# Editing an antibody Fv against a DUF4327 protein

A lysine projects from a helix in the middle of the binding site on this target, a DUF4327 domain-containing protein from Cyanobacteriota. The starting antibody Fv surrounded it with acidic side chains.

Target sequence: MSQQVIQPMVKFQRQVHSLVTSDIIKPTDSIWKIALLYGDEWPYWKQQLLEFDFSMQDPVSELIAVEAWDEE

Starting design: VH: QVQLQESGAEVMKPGASVKISCKATGYTSTDFEIEWMKQRPGGGLEYIGEIILEFGLAYYNEKFKGKATFTADTSSNTAYMQLSSLTSEDSAVYYCARQDKSNYYWGQGTTLTVSS VL: DIELTQSPATLSVTPGDSVSLSCRASQSVYSMLHWYQQKSHEPPRLLIKYASKLASGIPSRFSGSGSGTDFTLSINSVETEDFGMYFCGQVNIFPITFGGGTKLEIK

Here is the predicted structure of the unmutated complex.
Amino acid sequence: MSQQVIQPMVKFQRQVHSLVTSDIIKPTDSIWKIALLYGDEWPYWKQQLLEFDFSMQDPVSELIAVEAWDEE
Amino acid sequence: QVQLQESGAEVMKPGASVKISCKATGYTSTDFEIEWMKQRPGGGLEYIGEIILEFGLAYYNEKFKGKATFTADTSSNTAYMQLSSLTSEDSAVYYCARQDKSNYYWGQGTTLTVSS
Amino acid sequence: DIELTQSPATLSVTPGDSVSLSCRASQSVYSMLHWYQQKSHEPPRLLIKYASKLASGIPSRFSGSGSGTDFTLSINSVETEDFGMYFCGQVNIFPITFGGGTKLEIK
């Protein structure tokens, strides 16, 4: 079963949540907007988000609302 | 339905530059990433890089820095790739592509032939 | 850059046979590996995403397995439309890289 693979997504989600609480991005912004803040790491996080069934047009609020990063 | 339409085949001289276009249709948002691939005769695929159209933010494979330049026109949902200082090693089919959560859409390919 | 090695280079089969294609990565890509089919004069088509997930519209005779460095694409009961090239591609570490391909041809 999935064990430790989802730890990076928890850290990523917390970083994005911090950006929202700091008013750097809005919860209604599209997920792409965070690409402006992740530099060369963005292609990696895009692939992770796609694997977890996100669309890049989804609002950031949907990302920060995830309660558990389950593996299947 | 999302479709990617690339510009037509090009025959170029060494030293020239070429600009390949990729128009996305079947979508109402300008909010896309477009990836670019190279496929030489013999089949090998190489990733060149990608661009987020809305921001003009580009990510390049180091091997193609200085060779490829990405731009975009969000009013027409079109991505562009310019290849500079062409050599025979640039002869290939070039694809644009777009990955979303469900699918990976590929253009039909643009054949570039660089010859004297 | 992560190197992907596909084997065999060519696989000759009769329609109805079941086959497995191999892709080995030079270092772990976890499950971040896709499989593509490419027919002559066509762009690649996504078959399997993230090692084992069937892409939309792909027949269930295609399946993928593996993680880390060793990956397998399986085709149960090959059909005539399945002949062509098969590539693996990893999306874990930038830049994206692809294997050299396996040609599936009629015996």

Every structure and binding effect described here came from computation, and none is an experimental result. Residues are numbered sequentially along each chain, rather than by an antibody scheme.

The central lysine was target Lys46. The heavy chain met it and also covered target Trp32 and Leu36, while the light chain lay over target Gln47 and Glu51. Each variant was built on and compared with the working design, the best found up to that point.

## Heavy-chain L57I + K101Y

L57I + K101Y scored below the starting design. Heavy-chain Leu57, in CDR-H2, had rested against target Ala35 and Leu36, and Lys101, in CDR-H3, against target Asp53 and Phe54. Isoleucine branches closer to the backbone than leucine, and tyrosine removes a positive charge beside an acid. Either might have mattered, but the variant could not be placed reliably enough to tell.

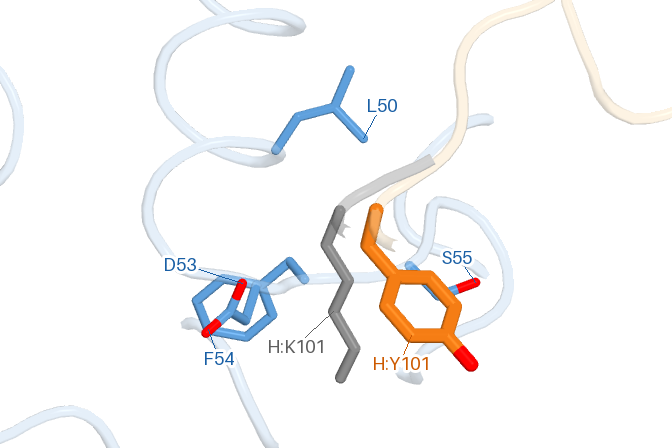
Heavy-chain K101Y near target Asp53 and Phe54, with the old side chain gray, the new one orange and target residues blue. The close-ups each come from a single predicted structure, whose polar contacts are dashed; the text counts only contacts that most of the models share.

## Heavy-chain K101F and light-chain S31N

This pair also ranked lower. Light-chain Ser31, in CDR-L1, had only grazed target Glu51, so replacing heavy-chain Lys101 with a ring was the more obvious suspect. Without a trustworthy model of the complex, that remained a guess.

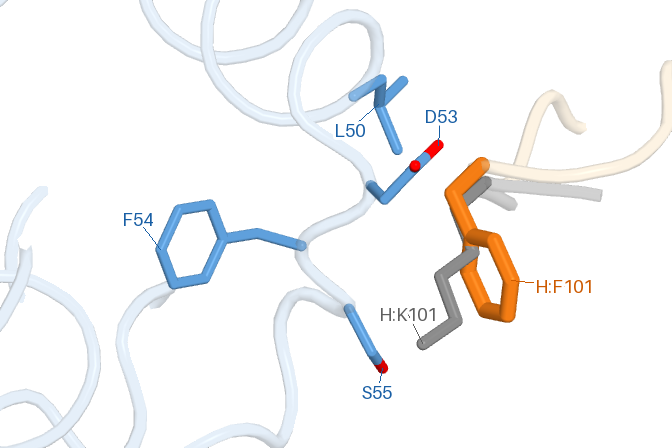
Heavy-chain K101F near target Leu50, Asp53, Phe54 and Ser55.

## Heavy-chain L57F + Y59R

The variant carrying L57F + Y59R scored below the starting design. Heavy-chain Tyr59 had lain against target Trp42 and Pro43, a surface that may suit arginine poorly, and phenylalanine may have been too bulky at position 57. The binding orientation was again uncertain, leaving the new contacts unknown.

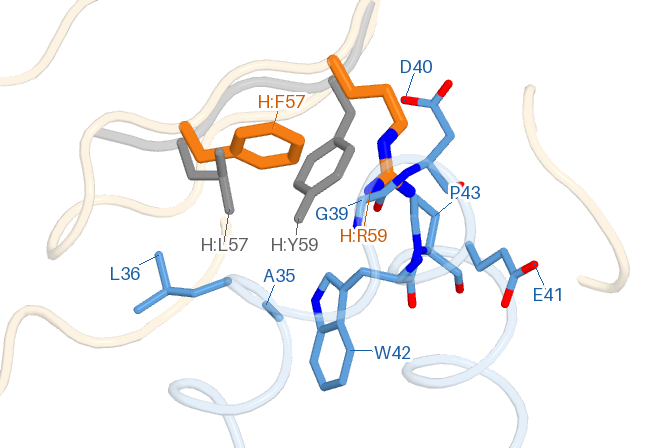
Heavy-chain L57F + Y59R, overlaid on the earlier design's pose, near target Ala35, Leu36, Trp42 and Pro43.

## Light-chain K53R + I96Y

K53R + I96Y ranked higher and became the working design. In CDR-L2, light-chain Lys53 had hydrogen-bonded to the backbone of target Glu51. Arginine kept that bond and added salt bridges to target Glu51 and Asp53, as its broad, charged tip allows.

In CDR-L3, light-chain Ile96 had made no consistent contact, whereas tyrosine hydrogen-bonded to target Gln47 and the backbone of Pro43. Light-chain Tyr50 lost its bond to the target Glu51 backbone. Both edits added contacts, so neither could take sole credit.

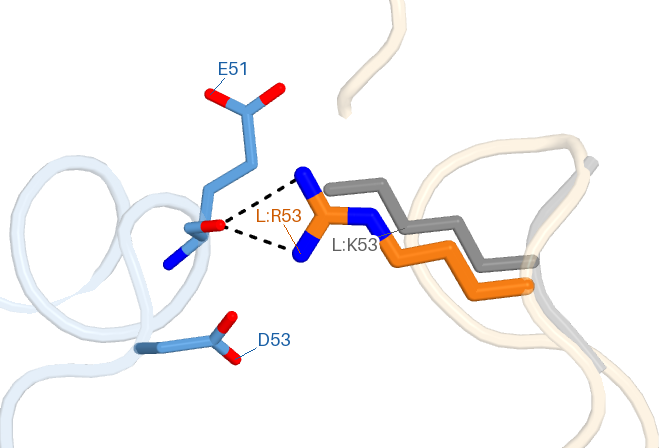
Light-chain K53R beside target Glu51 and Asp53.

## Heavy-chain Y59P and light-chain S31K

These edits scored level with the working design and were not kept. Heavy-chain Tyr59 had by now been touching target Asp40, Trp42 and Pro43, and proline gave up only Trp42. Light-chain Lys31 reached the backbone of target Glu72. Either both changes mattered little or they offset each other.

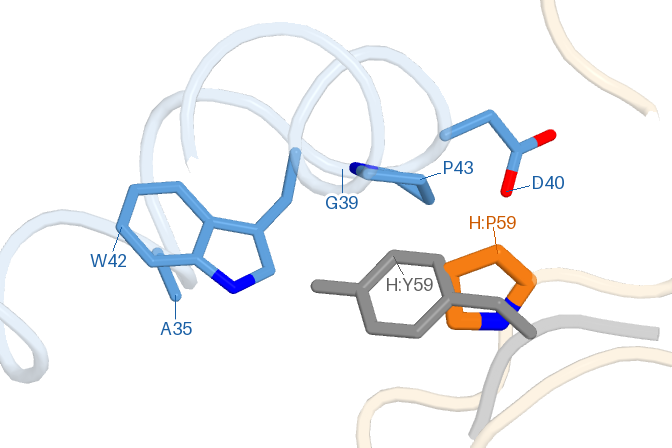
Heavy-chain Y59P near target Asp40, Trp42 and Pro43.

## Heavy-chain E33D + F55Y

With E33D + F55Y, the variant scored above the working design and replaced it. In CDR-H1, the shorter Asp33 preserved the salt bridge to target Lys46, lost the glutamate's hydrogen bond to target Trp42 and settled against target Trp32. In CDR-H2, Tyr55 covered target Trp32, Lys33 and Leu36, just as phenylalanine had.

Elsewhere, heavy-chain Asp31 gained a backbone hydrogen bond with target Trp32, and light-chain Tyr96 lost its bond to target Gln47. A closer fit around the tryptophan was a plausible explanation, although the edits were not separated.

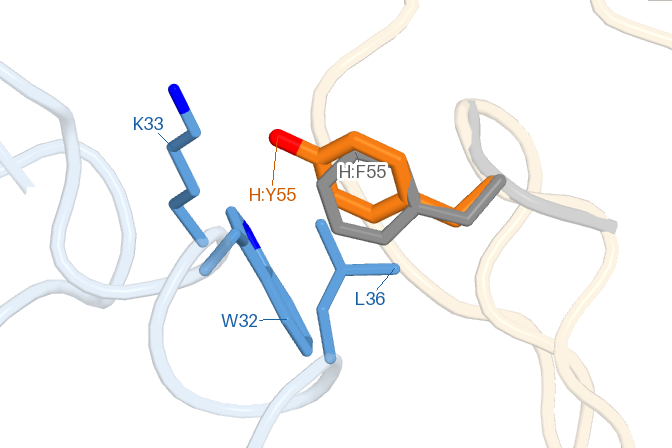
Heavy-chain F55Y against target Trp32, Lys33 and Leu36.

## Heavy-chain Y55H + K101Y

Y55H + K101Y ranked far lower. The smaller, more polar histidine touched only target Leu36, abandoning Trp32 and Lys33. Heavy-chain Lys101 had run along target Asp53, Phe54 and Ser55, but tyrosine met only Asp53. Both positions lost coverage, which probably explained the fall.

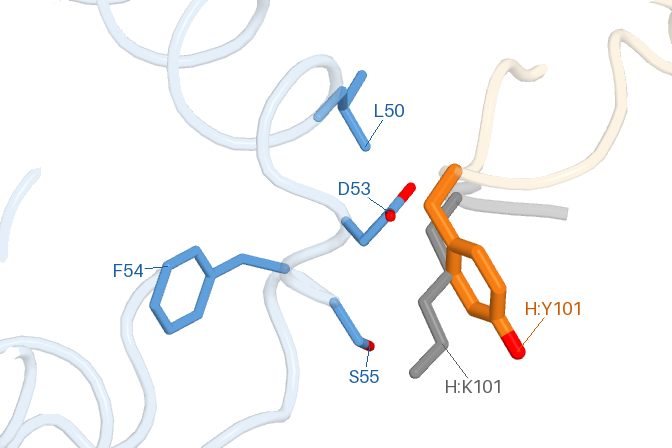
Heavy-chain K101Y beside target Asp53, Phe54 and Ser55.

## Light-chain S31T + M32K

The CDR-L1 pair S31T + M32K ranked higher and was carried forward. Threonine turned a glancing contact with target Glu51 into a hydrogen bond. Lysine retained methionine's packing against target Gln47, Gln48 and Glu51, while adding a hydrogen bond to Gln48 and a salt bridge to Glu51. Its long carbon chain can stand in for methionine, and its amine seems a better match for this polar, acidic surface.

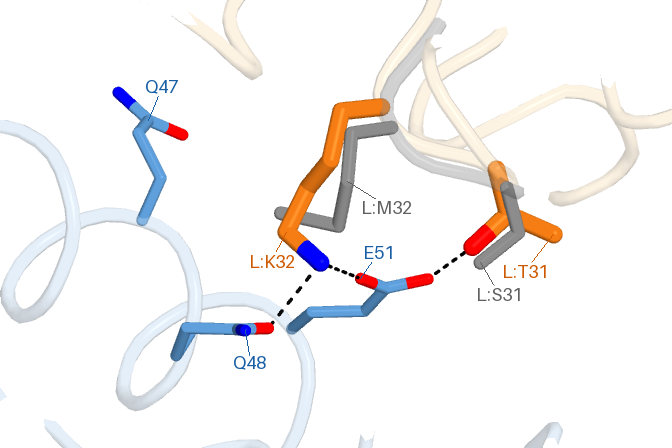
Light-chain S31T + M32K facing target Gln47, Gln48 and Glu51.

## Heavy-chain Y55I and light-chain N92D

This combination scored below the working design. Like histidine, isoleucine at heavy-chain position 55 reached only target Leu36, suggesting that hydrophobicity could not replace a broad ring. Heavy-chain Asp31 also stopped packing against target Gln57. Light-chain residue 92 merely brushed target Tyr44 before and after.

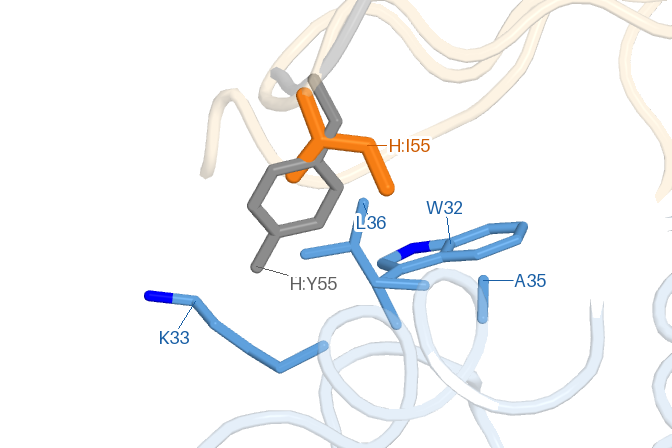
Heavy-chain Y55I near target Trp32, Lys33, Ala35 and Leu36.

## Heavy-chain L57G + R98L

L57G + R98L ranked lower. Glycine had no side chain to rest on target Ala35 and Leu36, and Leu98 lost the arginine's faint contact with target Gln57. The missing hydrophobic packing was the likelier cause, though an effect on CDR-H3 shape could not be excluded.

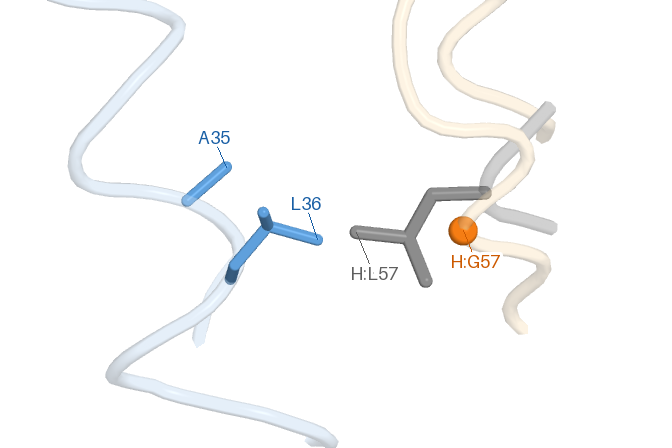
Heavy-chain L57G beside target Ala35 and Leu36.

## Heavy-chain Y27N and light-chain Y96M

The ranking hardly moved with these edits, and the working design stayed. Heavy-chain Asn27 lost a marginal contact with target Gln57. Light-chain Met96 lost both the hydrogen bond to the target Pro43 backbone and the packing on Gln47. Tyr96 therefore appeared dispensable in this setting, hinting that K53R had contributed more to their earlier joint gain.

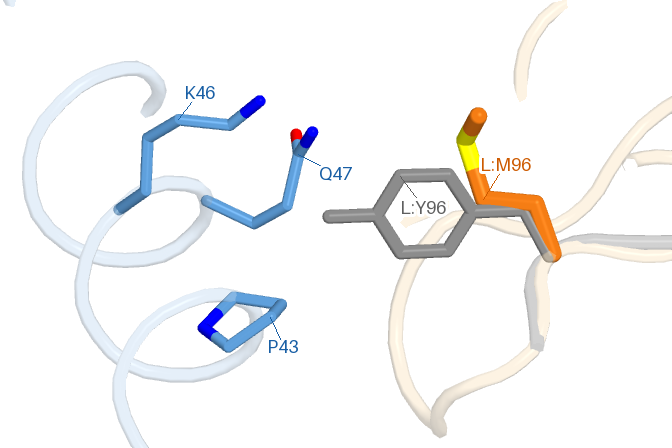
Light-chain Y96M near target Pro43, Lys46 and Gln47.

## Heavy-chain D31E + E50R

D31E + E50R scored far below the working design. Glu31 kept most of the aspartate's contacts, losing only the packing on target Gln57. In contrast, Arg50 replaced a salt bridge to target Lys46 with a nearby positive charge, and heavy-chain Glu35 lost its bridge to that lysine too. Repulsion probably outweighed the new hydrogen bonds from heavy-chain Tyr59 and Gln99 to target Gly39 and Lys46, respectively.

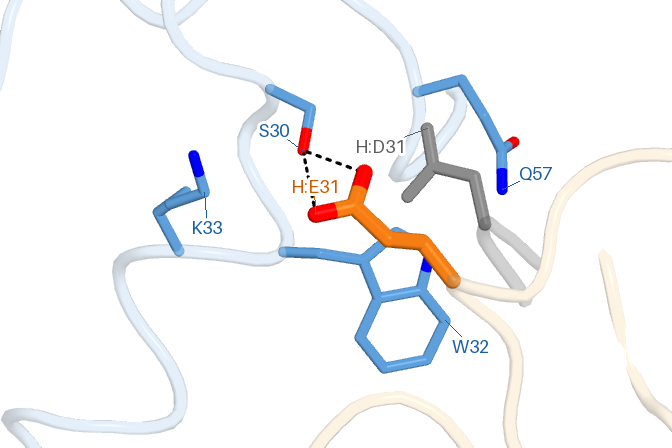
Heavy-chain D31E near target Ser30, Trp32, Lys33 and Gln57.

## Heavy-chain Y55N and light-chain Y50R

Here the variant ranked far lower. Heavy-chain Asn55 touched target Trp32 but left Lys33 and Leu36. Light-chain Arg50 gained a salt bridge to target Asp53 and bonds to the backbone of Leu50 and Glu51, yet surrendered the tyrosine's bond to Gln47 and packing on Leu50.

Other contacts shifted as well: heavy-chain Gln99 lost its bond to target Gln47, and heavy-chain Asp31 and Asp33 loosened around target Trp32. Added charge pairing apparently could not compensate for losing both rings.

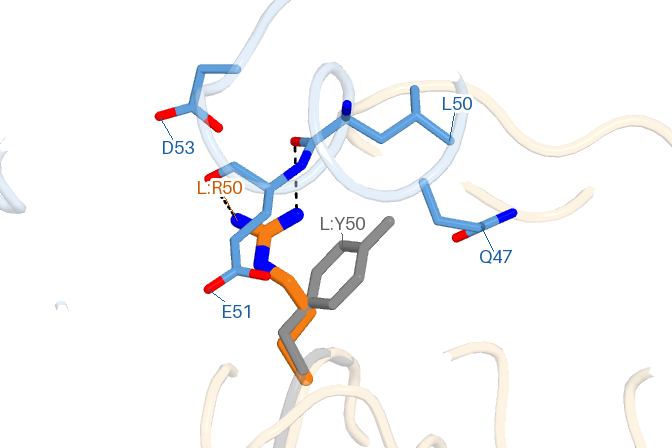
Light-chain Y50R near target Gln47, Leu50, Glu51 and Asp53.

## Heavy-chain D31K and light-chain Y30T

These edits scored about even with the working design and were set aside. Heavy-chain Lys31 lost the bond to target Ser30 and the side-chain packing, but the backbone hydrogen bonds with target Trp32 and Gln57 survived. Light-chain Thr30 no longer reached target Gln4. Tolerance of a charge reversal suggested that heavy-chain position 31 worked mainly through backbone bonding.

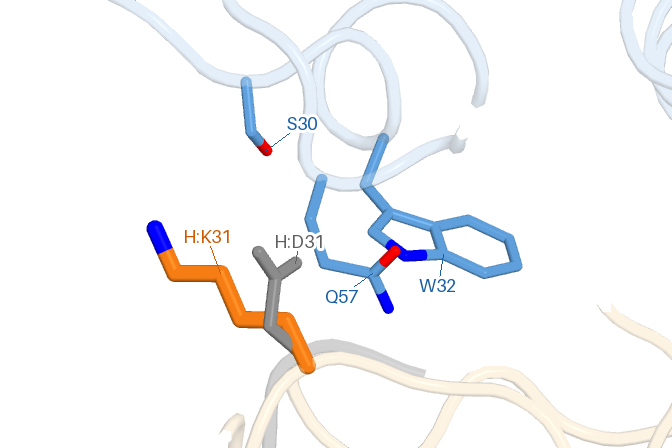
Heavy-chain D31K near target Ser30, Trp32 and Gln57.

## Light-chain R53E + V91T

R53E + V91T ranked far lower. Light-chain Arg53 had still touched target Glu51 and bonded to its backbone, although its earlier salt bridges were no longer evident. Glutamate made no lasting contact, plausibly because the acidic patch repelled it. Thr91 kept valine's packing on target Gln47 and added a hydrogen bond. However, light-chain Tyr50 lost its hold on target Gln47 and Leu50, and heavy-chain Lys101 left target Ser55.

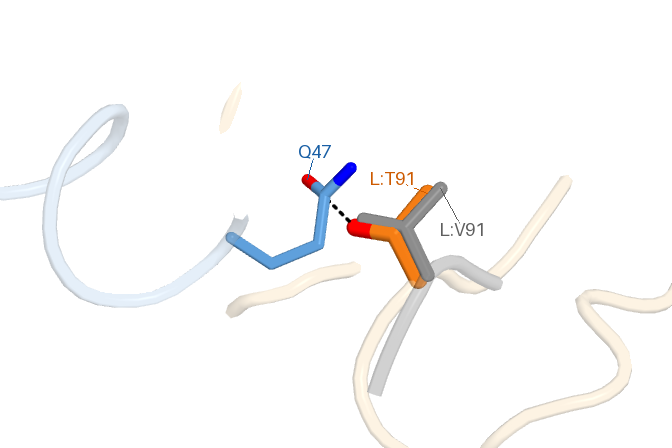
Light-chain V91T beside target Gln47.

## The final design

The best design overall carried heavy-chain E33D + F55Y and light-chain S31T + M32K + K53R + I96Y. It ranked far higher than the start, with moderate confidence in its predicted interface.

Final sequence: VH: QVQLQESGAEVMKPGASVKISCKATGYTSTDFDIEWMKQRPGGGLEYIGEIILEYGLAYYNEKFKGKATFTADTSSNTAYMQLSSLTSEDSAVYYCARQDKSNYYWGQGTTLTVSS VL: DIELTQSPATLSVTPGDSVSLSCRASQSVYTKLHWYQQKSHEPPRLLIKYASRLASGIPSRFSGSGSGTDFTLSINSVETEDFGMYFCGQVNIFPYTFGGGTKLEIK

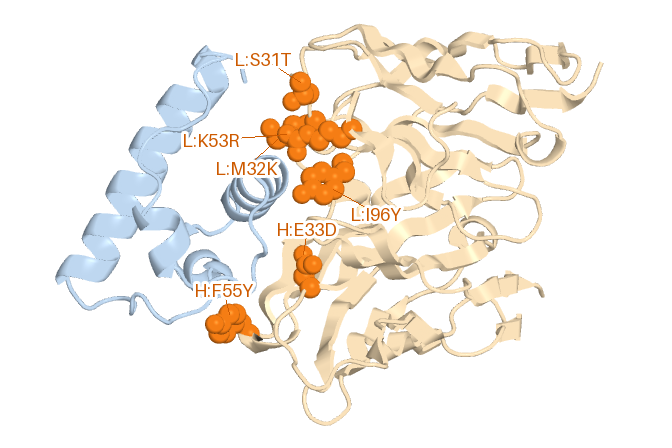
The final complex, with the target pale blue, the binder pale orange and the side chains that differ from the start as orange spheres.

## What this target wants from a binder

Because edits came in pairs, preferences at single positions remain inferences. The predictions favored acids at heavy-chain positions 33, 35 and 50 around target Lys46. They favored a broad aromatic ring at heavy-chain 55 over target Trp32, Lys33 and Leu36, with leucine beside it at 57.

Around target Glu51 and Asp53, they favored positive side chains: light-chain Lys32 and Arg53, and heavy-chain Lys101. Light-chain Thr31 added a hydrogen bond there, while light-chain Tyr50 and heavy-chain Gln99 engaged target Gln47 and Leu50. Heavy-chain positions 27, 31 and 59 and light-chain positions 30 and 96 accepted at least one replacement.

The changes to avoid, by these predictions, were a positive charge facing target Lys46, an acid facing target Glu51, a smaller side chain at heavy-chain 55, a ring at heavy-chain 101 and the loss of heavy-chain Leu57.